# A nanobody against a winged helix-turn-helix regulator from Heliorestis

The target, a Heliorestis transcriptional regulator or possibly one domain of it: MIETKQQEDLSFWVELFKVLSDKSRLTILALLMNKPLCVCEIVNYLGMTQPAVSQHLRRLKAVDLVKERKEGQWVVYRAHQEKIACLQQAYGRLFQFGAKEIEKVEMLRPLSTE

The starting binder, a 117-residue nanobody: QVQLVESGGGLVQSGDSLRLSCTASGRISDLNLVGWYRQAPGKRRELVADILSSDFTGYADSVKGRFTISRDNTKDTVYLQMNSLKPEDTAVYYCNARVFSLEEEYWGKGTQVTVSS

The two are predicted to dock like this:
């Protein structure tokens, strides 16, 4: 049985992957990794409606991948660079828990033999 | 058209301070976002710090607590005060400005900052 902490880590990664499984959201994040952009600039670049872009940004913000600042009528977004760097490193270790769990699978076999 | 001229770069030792200036040819208060990017050899250009015309600031995590961005509208200049400099701060520093309503972007030519150990 996977420990509660490991189950919570997996649930977070599932939510993150769900947010990132969209070409427009990946494109928005890639742009914001290079410079801050206002919503209008993203709308013009992608050729999408403003409500659609705003919805994508809300989903990215919900998993803490972007941050916003307000400037009068403008909302300026940037990538959360430190969070993204931490996630990149953590991804390299995402599956390592399986080495410990496989021992539990092996111990579940019958012990009735010699 | 807005021209941005950087100054204040140079060669310094680890732990030293430098102050970069970016002077605009027009009114700097008409620019929505002014900031500093840097590019080290072989690396991508990265945002260092920026300031909105409303005075909201943003910093890269690698410079928080060491660098301070500020604006003087009477001199049409944005400053980057760089304290506790490290060799990894070595780069060409570029001033950047944005006007959101016109979707315009301007870049300076850059100023070299070199931090020796």

## The site

The target site comprised a loop (K35 to C38), helical residues including C40, E41 and N44, and strands bearing R69, E71, W74, V76 and R78. The nanobody's CDR2 faced the strands, while CDR3 reached across all three regions.

All structures and binding effects described here came from prediction rather than experiment. Numbering is sequential along each chain, not by an antibody scheme. Each design mutated the incumbent, the best nanobody so far, and was compared with it.

## The charged contacts

The first design was T57->E + E105->Y. In CDR2, T57 had grazed target R69; in CDR3, E105 had formed a salt bridge with target K35. The pair was predicted to be strongly deleterious, and no reliable pose emerged. Losing the bridge was a plausible cause, although the mutations were not separated.

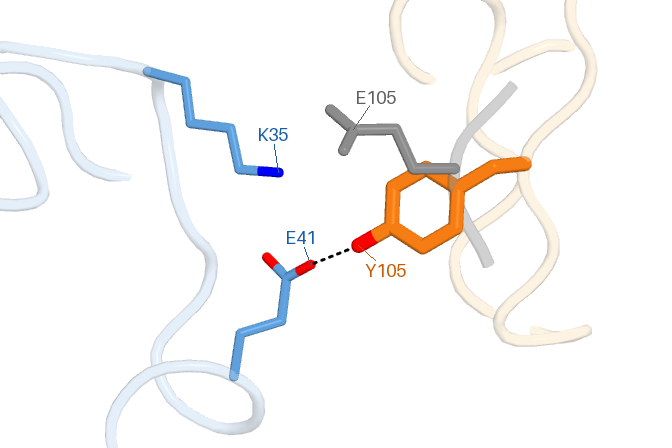
E105->Y near target K35 and E41, with the old side chain gray, the new one orange and target residues blue. Only one of the repeated predictions is pictured each time, with dashes for its possible hydrogen bonds; the text goes by what most predictions agree on, which may be fewer bonds.

D50->Y replaced the CDR2 aspartate that paired with target R69. It was expected to hurt greatly. The model could not place the binder confidently, perhaps because tyrosine offered the arginine no negative charge.

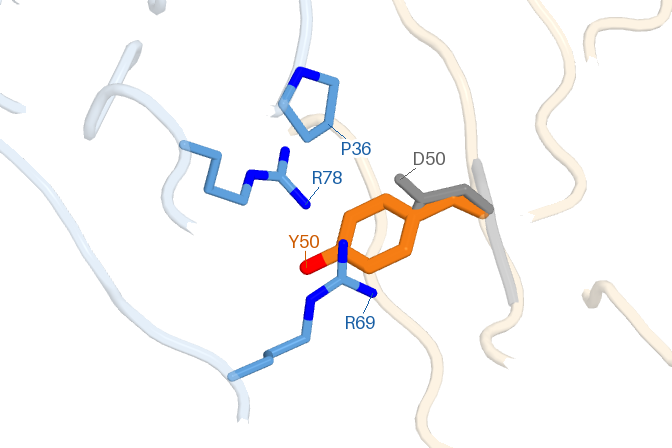
D50->Y overlaid on the incumbent's pose, with target P36, R69 and R78.

Next came L52->R + R98->F. L52, in CDR2, had rested against target R69 and E71. R98, in CDR3, had touched target K35, hydrogen-bonded to the P36 backbone and paired with E41. By the model, this design was far less likely to bind, and its pose was uncertain. Either a positive charge beside target R69 or the loss of R98's polar bonds could have been responsible.

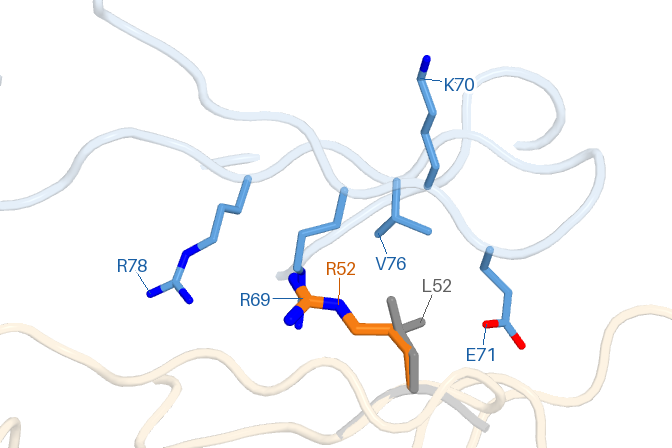
L52->R overlaid on the incumbent's pose, with target R69, E71, V76 and R78.

## CDR1 and CDR2 along the strands and loop

N32->S shortened a CDR1 residue that only brushed target E71 and W74. The predicted effect was severely deleterious, with no dependable pose. Such faint contacts did not explain it; the asparagine may have helped shape its own loop.

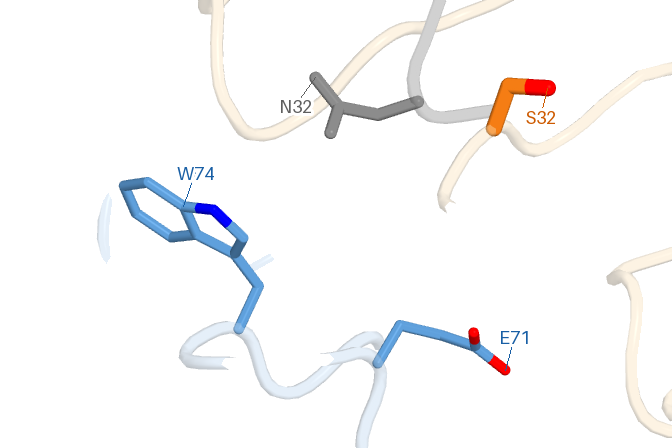
N32->S beside target E71 and W74.

S53->N altered a CDR2 serine hydrogen-bonded to target E71 and was predicted to be neutral. A backbone hydrogen bond now linked the position to E71, possibly compensating. Binder D50 switched its salt bridge from target R69 to R78, and framework D61 lost its hydrogen bond and packing with target E82. The mutation was not kept.

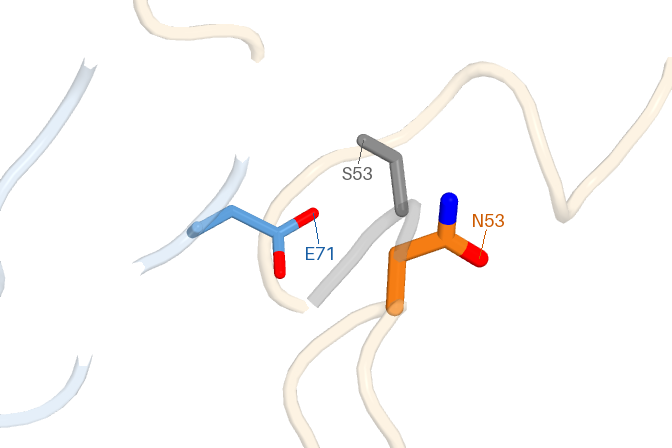
S53->N beside target E71.

D50->R reversed the charge of the aspartate paired with target R69. The model made binding much less likely and found no convincing pose. An arginine here would presumably have been repelled by target R69 and R78.

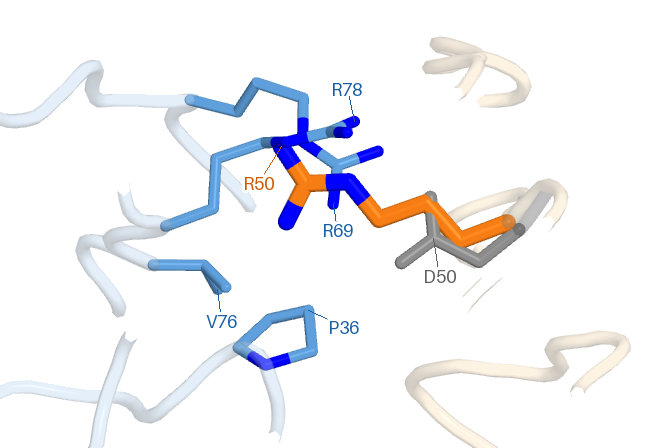
D50->R overlaid on the incumbent's pose, with target P36, R69, V76 and R78.

L33->I changed a CDR1 leucine in marginal contact with target P36 and R69. It was predicted to be beneficial and became the incumbent. Isoleucine packed against P36, a proline whose ring suits nonpolar partners. Binder D50 moved to target R78 and D61 loosened from target E82, but those shifts had also accompanied S53->N, making the packing the likelier explanation.

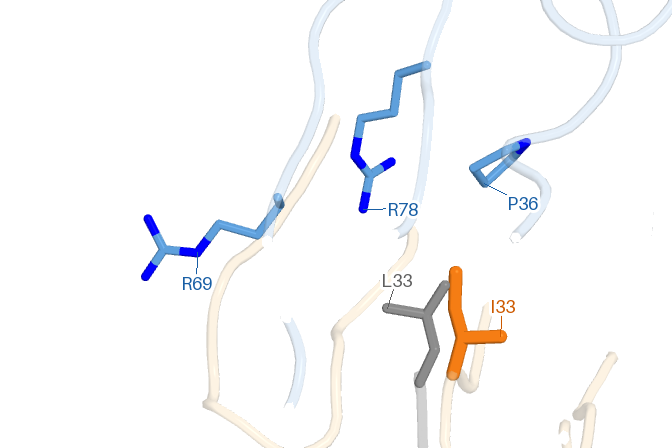
L33->I among target P36, R69 and R78.

S54->T added a methyl group to a CDR2 serine that hydrogen-bonded to target E71 through both side chain and backbone. Little change in binding was expected. Threonine retained a hydrogen bond and packed on E71, which binder N32 and F100 also now engaged. These extra contacts brought no evident benefit, and serine stayed.

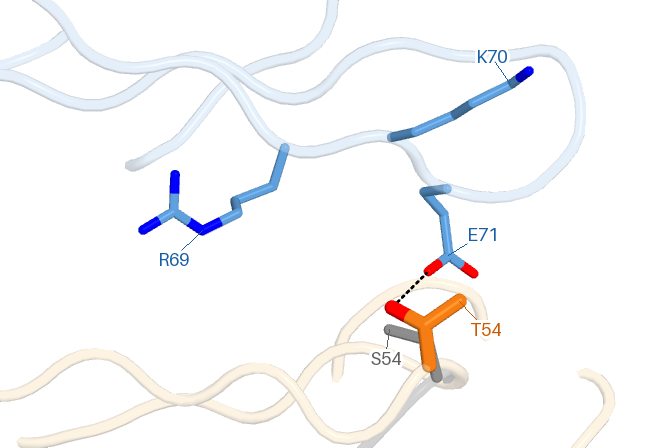
S54->T near target R69, K70 and E71.

G58->N put a side chain on a CDR2 glycine that scarcely reached target R78. This was expected to help and was carried forward. Asparagine lay against R78, probably giving the partner of binder D50 a larger polar surface to rest on. Binder S54 lost its backbone hydrogen bond to target E71.

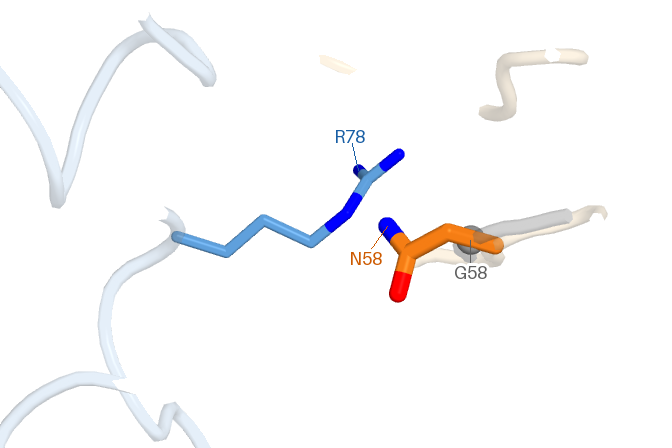
G58->N beside target R78.

L52->F enlarged the leucine that now packed on target E71. Predicted binding suffered greatly, and no pose could be trusted. The rigid ring may have been too bulky for the space against the strands.

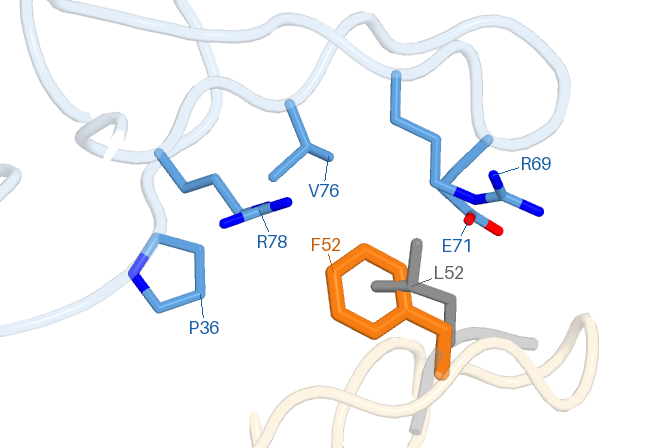
L52->F overlaid on no other mutation, with target P36, R69, E71, V76 and R78.

## CDR3 at the helix

In I33->Y + E103->L, the isoleucine had contacted target P36 and the CDR3 glutamate had lain against target N44. The combination was predicted to be beneficial and became the incumbent. Y33 still packed on P36, while L103 covered target C40, E41 and N44. Binder L47 gained packing on target P36, and R98 on target E41. Replacing an acid near E41 with a nonpolar side chain could explain the gain, but neither mutation was tested alone.

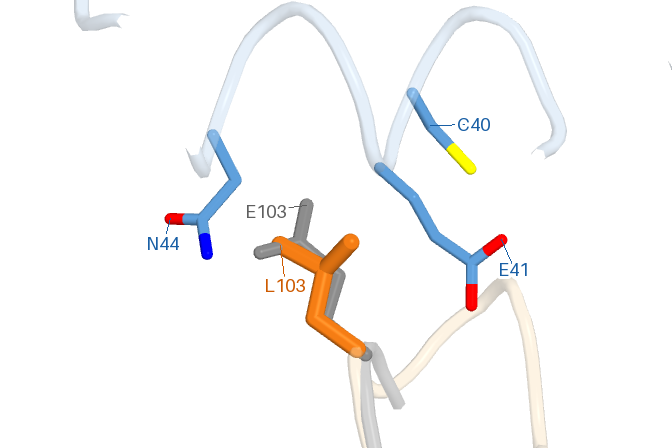
E103->L against target C40, E41 and N44.

F100->L shrank the CDR3 ring that spanned target C38, C40, E41, W74 and V76. It was expected to hurt. Leucine no longer reached C40 or V76, and the new packing by binder L47 and R98 disappeared. This largely hydrophobic patch apparently needed the broader side chain.

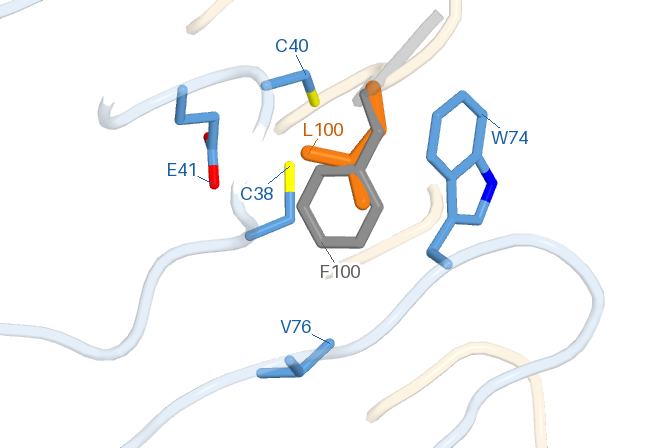
F100->L among target C38, C40, E41, W74 and V76.

## The strand and helix faces

D50->G removed the side chain now paired with target R78. It was predicted to be highly deleterious and left the pose unresolved. Since glycine added neither bulk nor repulsion, the missing carboxylate was the simplest explanation for all three substitutions at this position.

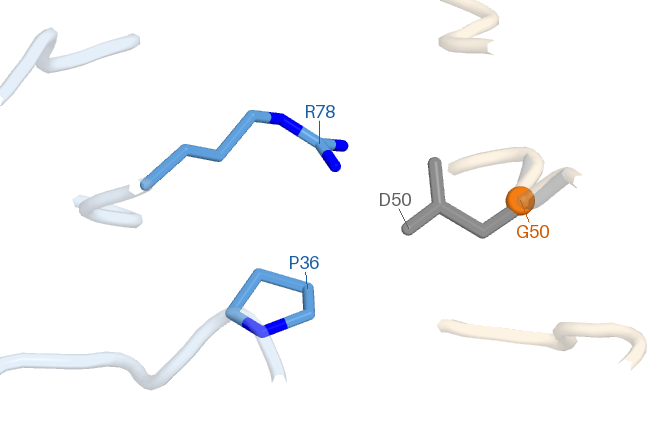
D50->G overlaid on the incumbent's pose, with target P36 and R78.

L52->Y placed a phenol ring where leucine touched target E71. Binding became far less likely by the model, which settled on no clear pose. As with phenylalanine, crowding was a reasonable inference.

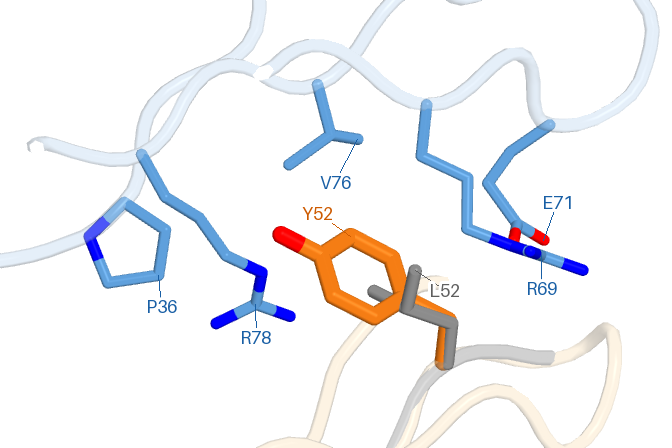
L52->Y overlaid on the incumbent's pose, with target P36, R69, E71, V76 and R78.

N32->S + L103->E altered an asparagine that skimmed target W74 and a leucine that covered target C40, E41 and N44. A large loss of binding was predicted. S32 made no lasting contact, and E103 only grazed C40 and N44. The lost packing may have mattered, but N32->S alone had already been very damaging in the model.

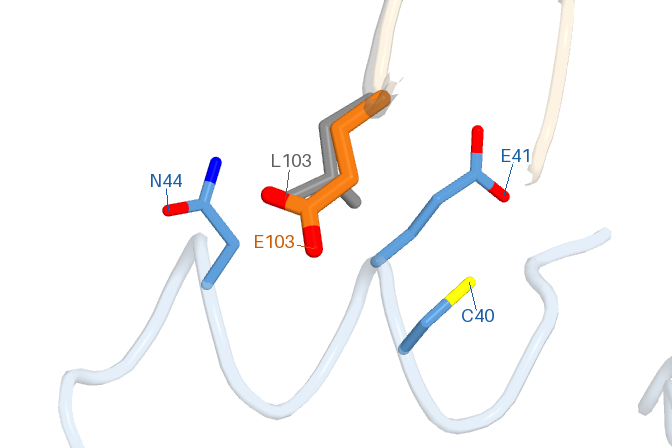
L103->E near target C40, E41 and N44.

L52->F + R98->I replaced the leucine on target E71 and the arginine that bonded to target P36 and E41 while lying near the like-charged K35. The pair was expected to hurt badly. F52 packed on target E71 and V76, but I98 merely touched E41, without arginine's polar bonds. Binder N96 gained a hydrogen bond to target K35, while L47 left target P36 and F100 left target E41. Given the earlier result for L52->F, the contribution of R98->I remained uncertain.

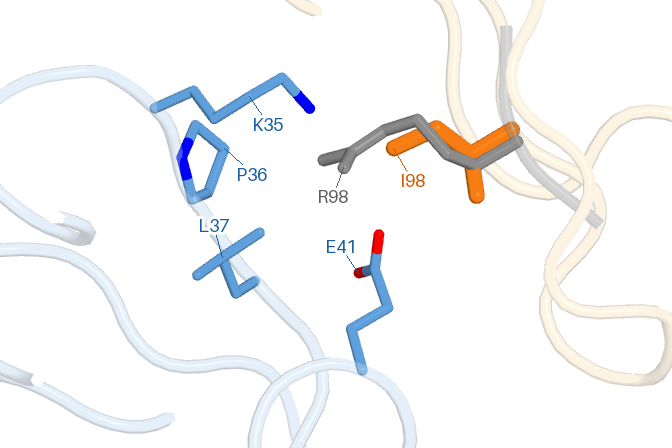
R98->I near target K35, P36, L37 and E41.

## The whole interface

The best design carried L33->Y + G58->N + E103->L. It had a confidently modelled interface and was predicted to be far more likely to bind than the starting nanobody.

Its sequence: QVQLVESGGGLVQSGDSLRLSCTASGRISDLNYVGWYRQAPGKRRELVADILSSDFTNYADSVKGRFTISRDNTKDTVYLQMNSLKPEDTAVYYCNARVFSLLEEYWGKGTQVTVSS

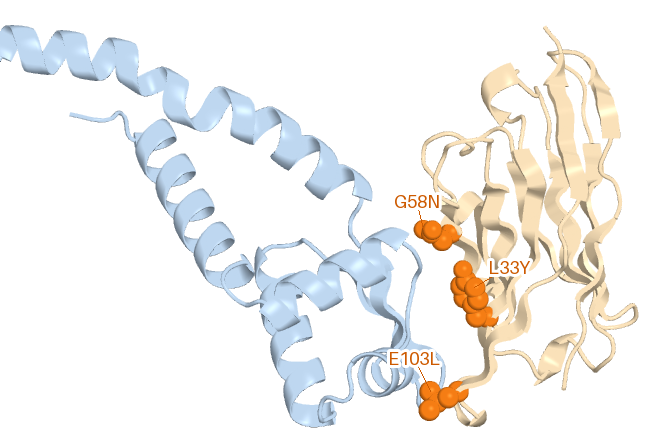
The final complex, with the target pale blue, the binder pale orange and side chains differing from the start as orange spheres.

Along the target's strands, the predictions favored an acid at binder position 50 facing R69 or R78, asparagine at 58 against R78, and leucine at 52 against E71. Binder positions 53 and 54 tolerated the small polar alternatives tried.

Across the loop and helix, they favored isoleucine or tyrosine at binder position 33 on target P36, and phenylalanine at 100 over target C38, W74 and V76. Leucine at 103, against target C40, E41 and N44, was supported only in paired mutations. So was retaining binder R98 and E105, the salt-bridge partners of target E41 and K35.

The changes to avoid, according to the predictions, were removing the charge at binder position 50, putting an aromatic ring at 52, shrinking F100 to leucine, and replacing N32 with serine despite its slight contact with the target.